A tryptophan on a helix of the target, a bacterial growth inhibitor, marked the binding site. It sat among leucines, a methionine and a phenylalanine, beside a strand whose backbone was available for pairing.

Target sequence: MTSTVELGEVYVCVFPFTSGQAAKARPVLVLMDLGPDCLVCRITSVPHRGFLDLPVANWQEAGLEKPSTIRLSRLVTVEKPLLRLRIGRLAREDFDRVRALWNEKFRL

Starting minibinder, 63 residues: MKFLSEKVEKVGDDRYDVELGFNLNPKGKVPVVVFLEPNIPRKEIPGAEKRAARTLKEFIAQR

Here is the predicted structure of the unmutated complex.
Amino acid sequence: MTSTVELGEVYVCVFPFTSGQAAKARPVLVLMDLGPDCLVCRITSVPHRGFLDLPVANWQEAGLEKPSTIRLSRLVTVEKPLLRLRIGRLAREDFDRVRALWNEKFRL
Amino acid sequence: MKFLSEKVEKVGDDRYDVELGFNLNPKGKVPVVVFLEPNIPRKEIPGAEKRAARTLKEFIAQR
């Protein structure tokens, strides 16, 4: 059963077949509702300082258990049933930073 | 936006991960974005670039 997802929501996503490993549950940031699927990007607790990496300032408000980084350079299309649990939504400040980075780097 | 690369890895029986690289702004020094379409059958691999590019264009236009 597909439900609507919104930009900025944070889910736990389970990937059944990724890079030769068993399913792993990982936090993802929703970027766009595609109907049966959605576009997400990875959130990781591993520090990254790349061009499209954004530290989450209010990670507790977003539902994350650790200081985390949004990786806008790592996009995935996933079926909505793989979004197992909505754990939160980015705080406004973090959401605004994602949009600012997005507008600066992705606008052509 | 410029398509740069496609990497296909078999992950099961008729199941593939397709990883696509794009340069979002060829005029600038914008980093490569990696788009993953996980766990798709072989017959859907030829369309992966167009699907990914369309999704990226829609996302870029969204505001």

Every structure and binding effect described here was computed, and none was measured.

In the starting model, the binder's third strand paired with the target through backbone hydrogen bonds from Val34 and Leu36 to target Ser73, Leu75 and Thr77. The binder's helix laid Phe59 against target Leu31, Met32, Leu39 and the tryptophan, Trp102. Each round was built on, and compared with, the best design so far, called the parent.

Round 1 was K29T/F59Y, which, per the model, greatly impaired recognition of the target. Binder loop residue Lys29 had only grazed target Phe51, while Phe59 had occupied the hydrophobic patch around target Trp102. The variant could not be placed reliably. A tyrosine hydroxyl is costly to bury without a partner, making F59Y the likelier cause, although the substitutions were not separated. Neither was kept.

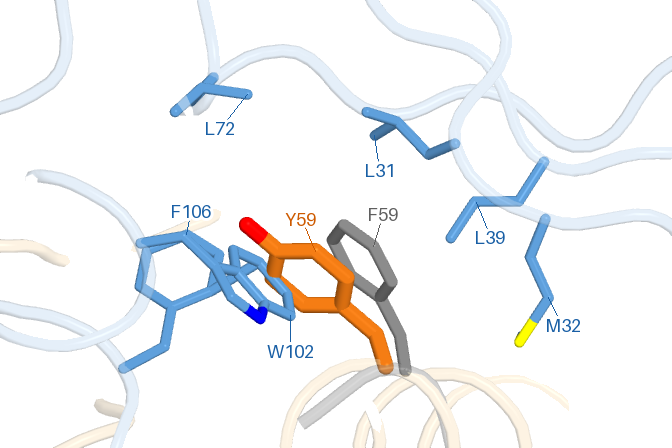
F59Y laid onto the parent's pose near target Leu31, Leu39 and Trp102, with the old side chain gray, the new one orange and target residues blue. Only one of the repeated predictions is pictured each time, with dashes for its possible hydrogen bonds; only those that persist from model to model count as bonds in the text.

Round 2 was V34N, and in a word its predicted effect was neutral. Binder Asn34 kept the backbone hydrogen bonds to target Ser73 and Leu75 but lost valine's packing against target Arg74. Elsewhere, binder Asn25 left target Leu108, and binder Arg63 moved away from target Arg107. The backbone seemed to matter more than the side chain here. The parent stayed.

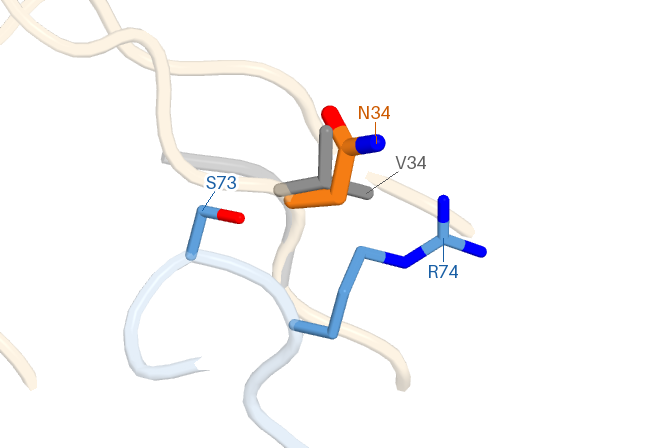
V34N beside target Ser73 and Arg74.

The bottom line on round 3, R63M, was that predicted binding was about the same. The binder's terminal arginine had sat near another positive charge, target Arg107. Methionine removed that pairing, lay against target Arg99 and Trp102, and made a backbone hydrogen bond to Arg99. The binder's loop gained contacts too, but its Ile60 lost target Phe106. Gains and losses may have cancelled, and the substitution was set aside.

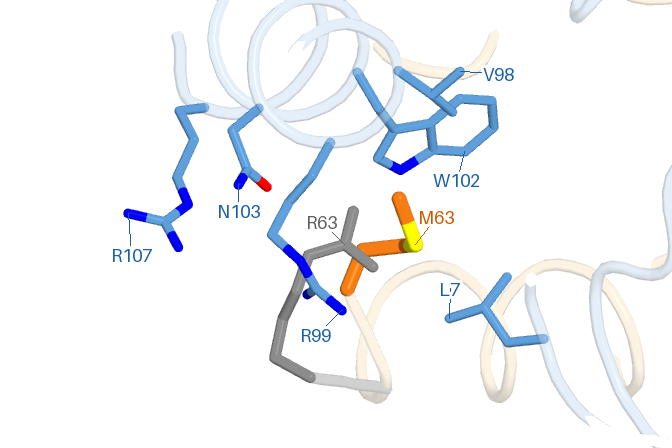
R63M among target Arg99, Trp102, Asn103 and Arg107.

The entry for round 4, F35L/E58A, listed the computed effect on binding as strongly favorable. On the binder's strand, Phe35 had touched target Leu39, Leu75 and Thr77, whereas Leu35 touched Leu75 and Val76. On its helix, Ala58 retained glutamate's contact with target Met32. Alanine favors helices and removed a charge beside a nonpolar surface, while leucine may have fitted more easily, so either could have contributed. This variant became the parent.

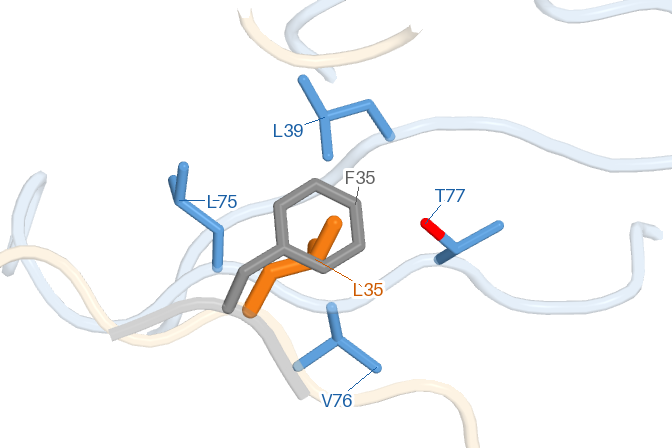
F35L against target Leu39, Leu75, Val76 and Thr77.

Round 5 evaluated I60M, which was predicted to hurt binding severely. Ile60, on the binder's helix, had rested against target Phe106 and made a backbone hydrogen bond to target Arg107. With methionine, no dependable complex emerged. Hydrophobicity alone appeared insufficient, perhaps because a long, flexible chain could not reproduce the compact fit of a branched one. Isoleucine was retained.

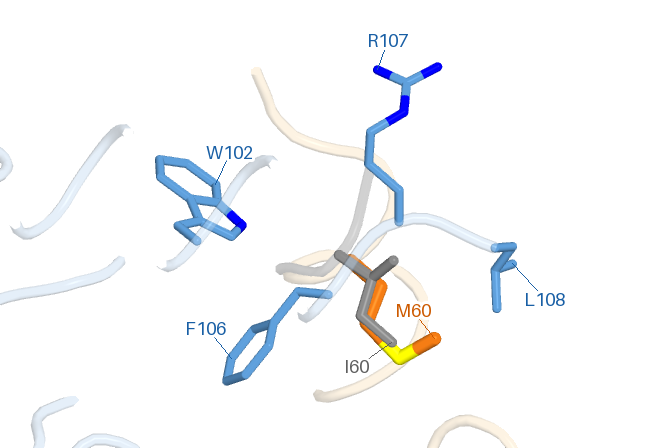
I60M near target Trp102, Phe106, Arg107 and Leu108.

With L56V/Q62F in round 6, the binder's modelled hold on the target loosened sharply. Binder Leu56, in the helix, had only brushed target Leu75. Gln62, just past the helix, had hydrogen-bonded to the backbone of target Leu31 and touched Met32 and Trp102. The variant's placement was uncertain. Phenylalanine cannot supply that side-chain bond, and valine might have weakened the binder's own helix. Both were dropped.

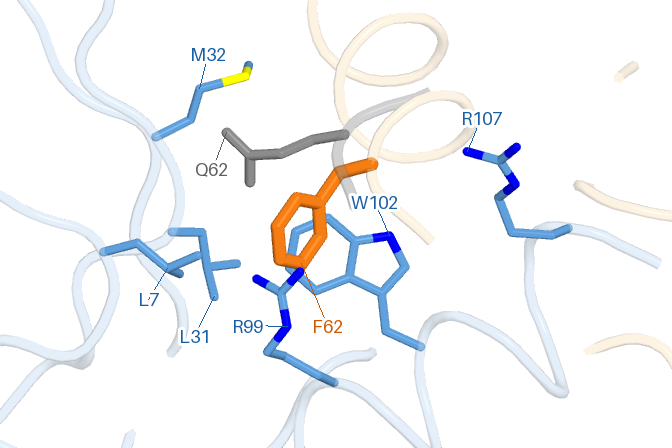
Q62F superimposed on the parent's pose, near target Leu31, Met32 and Trp102.

Round 7 was P31L, which by the model's estimate badly impaired recognition. Binder Pro31 had nestled against target Phe51 and Leu52 from the loop leading into the pairing strand. Leucine gave no trustworthy arrangement despite also being nonpolar, suggesting that proline's compact ring or its restraint on the backbone mattered. Proline stayed.

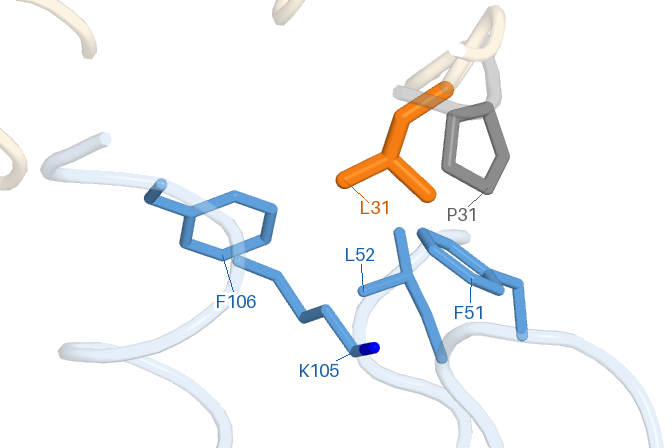
P31L overlaid on the parent's pose beside target Phe51 and Leu52.

Round 8, F59L/R63Q, could be summed up as much worse in predicted binding. In the parent, binder Phe59 had reached target Leu31, Leu39, Trp102 and Phe106. Leucine kept the first three and added a backbone hydrogen bond to Trp102, but lost Phe106. Binder Gln63 lacked arginine's backbone bond to target Arg99, and binder Thr55 lost target Leu34. Since position 63 had tolerated methionine earlier, an underfilled patch at 59 seemed the likelier explanation. The parent was kept.

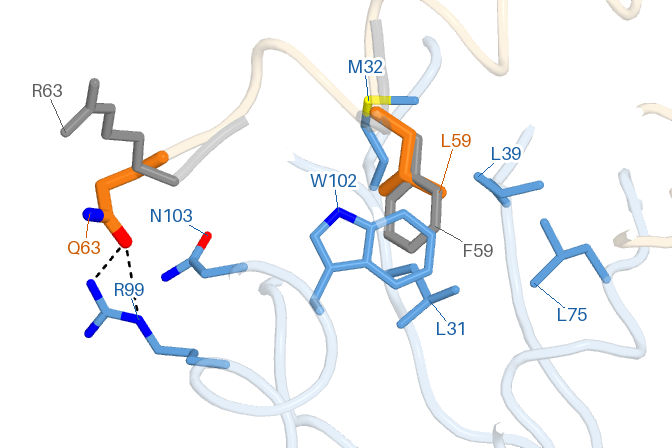
F59L/R63Q with target Leu31, Leu39, Arg99 and Trp102.

For round 9, F59L/R63N, the bottom line was far poorer computed binding. No reliable complex remained in which to trace the old contacts of binder Phe59 with the hydrophobic patch or Arg63 with target Arg99. The result again pointed toward a need for the aromatic ring, though F59L was never tested alone. The pair was discarded.

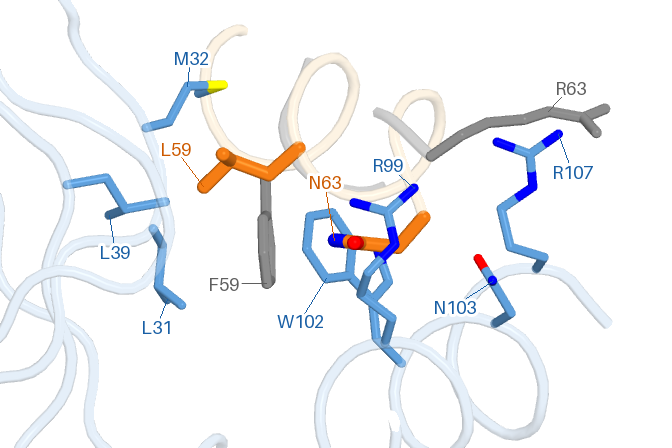
F59L/R63N placed on the parent's pose among target Leu31, Leu39, Arg99 and Trp102.

Round 10, V33S/Q62F, was entered as strongly unfavorable for predicted binding. Binder Val33 had packed from the pairing strand against target Ser73 and Phe106, and the variant could not be positioned with confidence. Serine would offer less nonpolar surface there, while Phe62 would again forfeit the hydrogen bond to target Leu31. Either might have been enough, and neither went forward.

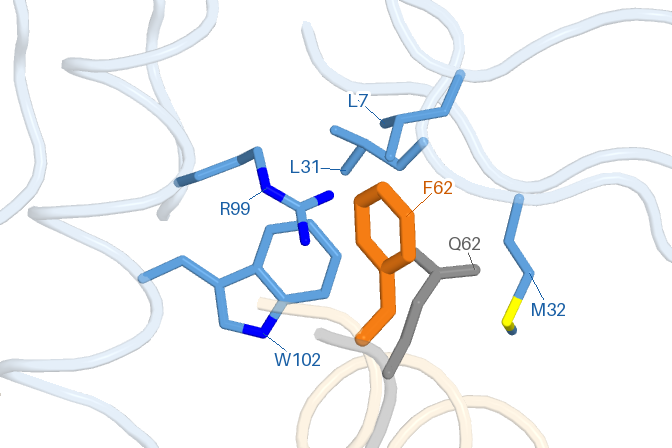
Q62F laid onto the parent's pose beside target Leu31, Met32, Arg99 and Trp102.

In round 11, binding was evaluated for L36R/A58G, which hurt it greatly in the model. Binder Leu36 had paired with the backbone of target Leu75 and Thr77 while covering Val76, and binder Ala58 had touched target Met32. No convincing pose resulted. Arginine plausibly suited this strand poorly, given the nearby target Arg42 and Arg74, and glycine tends to destabilize helices. The parent stood.

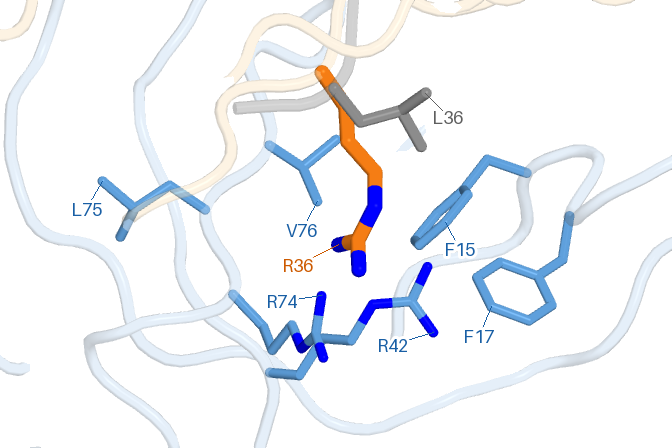
L36R overlaid on the parent's pose near target Phe17, Arg42, Arg74 and Val76.

With Q62K/R63Q in round 12, the predicted hold loosened. Binder Lys62 still touched target Met32, but lost the hydrogen bond to Leu31 and the contact with Trp102. The backbone bond at binder position 63 switched from target Arg99 to Arg107. Binder Ile60 lost target Phe106, although binder Asn25 regained target Leu108. This fitted a role for Gln62 in securing the helix end, without isolating it. Neither substitution was kept.

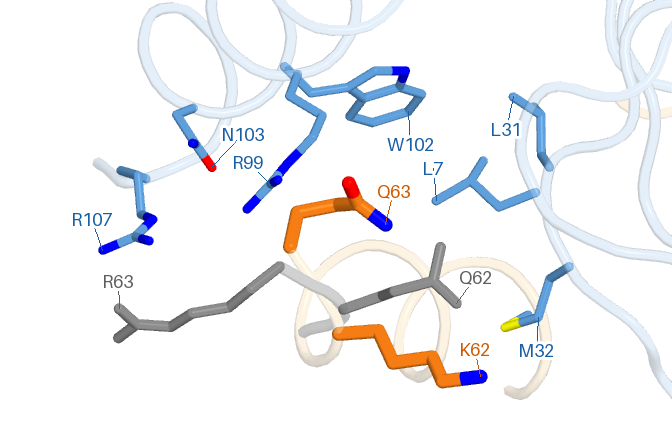
Q62K/R63Q near target Leu31, Met32, Arg99 and Arg107.

Round 13 was V34L, which, per the model, probably left recognition intact. The binder's new leucine preserved the backbone bonds to target Ser73 and Leu75, while its Pro31 slipped off target Leu52. As with asparagine, pairing survived a change of side chain. With no clear gain, valine stayed.

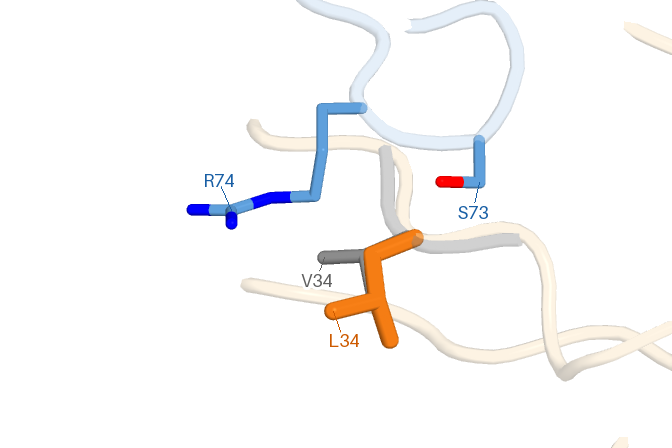
V34L next to target Ser73 and Arg74.

The one-word prediction for round 14, D17L, was worse. Asp17, on the binder's second strand, had only skimmed target Phe17 and Thr18, and leucine made no consistent contact. Binder Leu35 lost target Val76, and binder Gln62 lost target Met32. The local contacts did not explain the decline, which may have been indirect. Aspartate was retained.

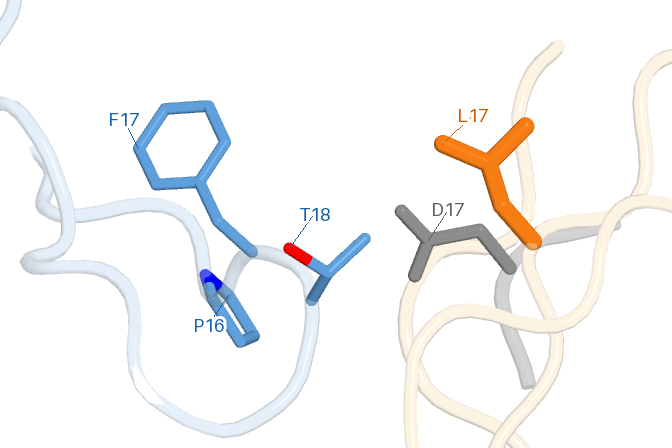
D17L near target Pro16, Phe17 and Thr18.

Round 15, E9Y/L35T, came down to much poorer expected binding. Glu9, on the binder's first strand, had touched target Ser19, and binder Leu35 had covered target Leu75 and Val76. The model found no settled placement for the variant. A smaller, more polar threonine may have served that surface badly, but the bulky tyrosine could also have interfered. Both were dropped.

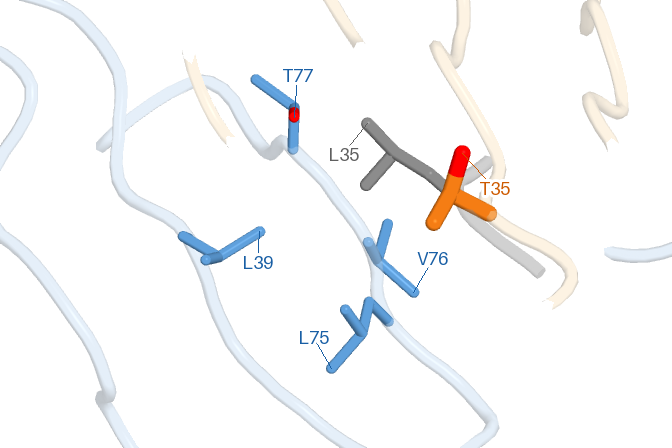
L35T superimposed on the parent's pose against target Leu39, Leu75, Val76 and Thr77.

The entry for round 16, L35F/P38M, listed the predicted effect as favorable. Where binder Leu35 had packed against target Leu75 and Val76, Phe35 made backbone hydrogen bonds with Ser73 and Leu75 and lay against Arg74, the role binder Val34 had played at the start. Binder Met38 only grazed target Thr77, whereas proline had touched Val76, and binder Val32 replaced Val33 against target Phe106.

The strand had apparently slid by one residue. Removing proline, which lacks a backbone amide hydrogen and constrains strands, may have allowed this, since Phe35 had not paired this way in the starting design. Neither substitution was tried alone, however. The variant became the parent.

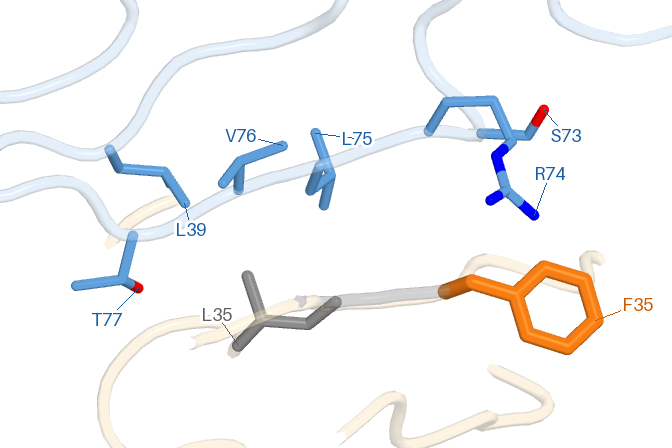
L35F alongside target Ser73, Arg74, Leu75 and Val76.

Round 17 evaluated T55I, which helped computed binding. Both threonine and isoleucine reached from the binder's helix to target Leu34 and Leu39. Isoleucine probably suited those leucines better by replacing a hydroxyl with hydrocarbon. Binder Val11 also moved from target Thr18 to Phe17, and binder Leu36 gained packing against target Thr77. T55I was carried forward.

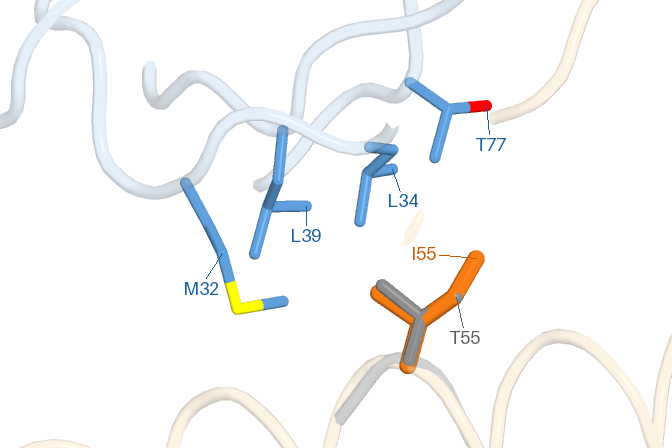
T55I beside target Met32, Leu34, Leu39 and Thr77.

With F35L/E37Y in round 18, the modelled hold loosened drastically. In the shifted strand, binder Glu37 had formed salt bridges with target Arg42 and Arg74 and backbone bonds with Leu75 and Thr77, while binder Phe35 had lain against Arg74. The variant yielded no credible complex. Tyrosine could not replace the negative charge, a likely cause. F35L had been part of a favorable pair in round 4, but its surroundings had since changed, so it could have contributed. The parent stayed.

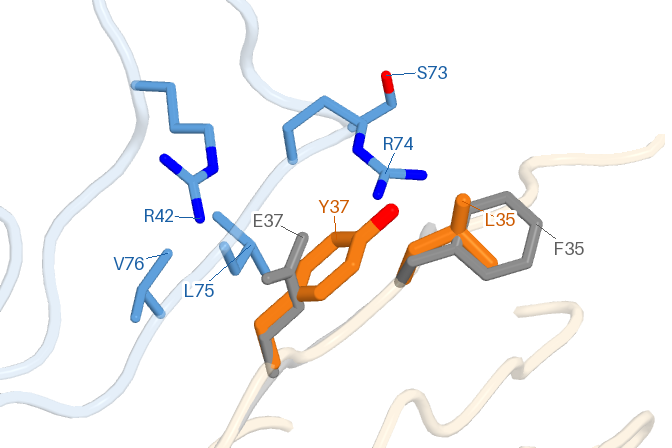
F35L/E37Y laid onto the parent's pose near target Arg42, Arg74 and Leu75.

Round 19 was V30E, which the model suggested left recognition much as it was. Binder loop residue Val30 had made no lasting target contact, whereas glutamate touched target Phe51 and formed a salt bridge with Lys105. An exposed charge pair may barely repay the cost of shedding water. The substitution was not kept.

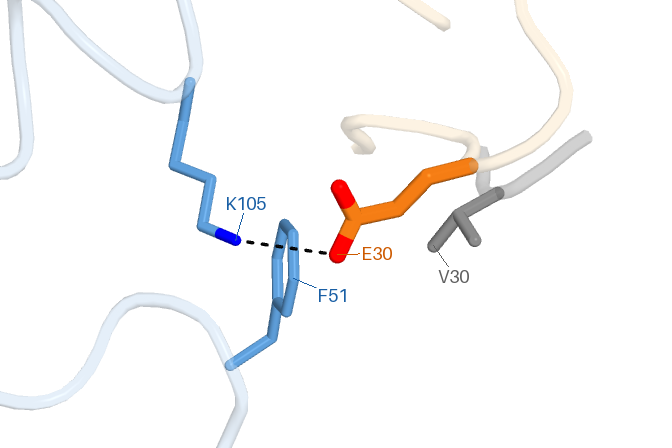
V30E beside target Phe51 and Lys105.

The best design was the round 17 variant, predicted to bind far better than the start and modelled with a confident interface. It carried P38M/T55I/E58A, with position 35 back at phenylalanine.

Final sequence: MKFLSEKVEKVGDDRYDVELGFNLNPKGKVPVVVFLEMNIPRKEIPGAEKRAARILKAFIAQR

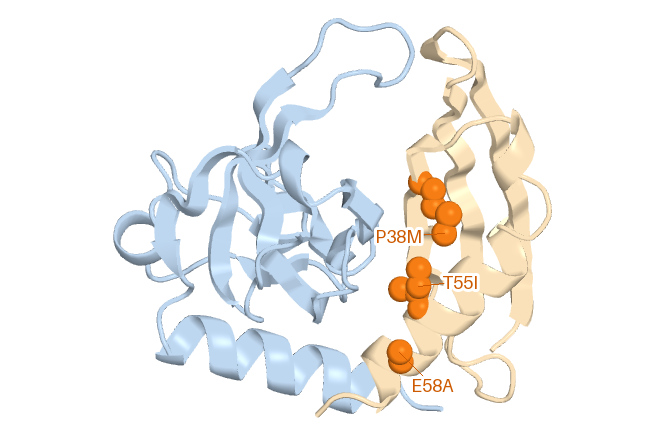
The whole final complex, with the target pale blue, the binder pale orange and side chains that differ from the start as orange spheres.

The predictions favored a binder that paired a strand with target Ser73, Leu75 and Thr77 and covered the neighboring hydrophobic patch with a helix. In the preferred alignment, binder Phe35 and Glu37 supplied the backbone bonds, with the acidic side chain meeting target Arg42 and Arg74. The binder's nonpolar Val34 and Leu36 packed around target Leu75, and its position 38 held methionine in place of proline. On the helix, the predictions favored isoleucine at 55, a small alanine at 58, phenylalanine at 59 against target Trp102, and branched isoleucine at 60 against target Phe106, followed by glutamine at 62 to bond with the backbone of target Leu31.

The single binder substitutions they disfavored were I60M, P31L and, less severely, D17L. Paired substitutions argued more tentatively against shrinking or hydroxylating Phe59, replacing Gln62 or Glu37, putting glycine in the helix, or placing polar or positive side chains at the strand's packing positions. Extra contacts at the margins, from binder positions 30 and 63, brought no clear predicted benefit.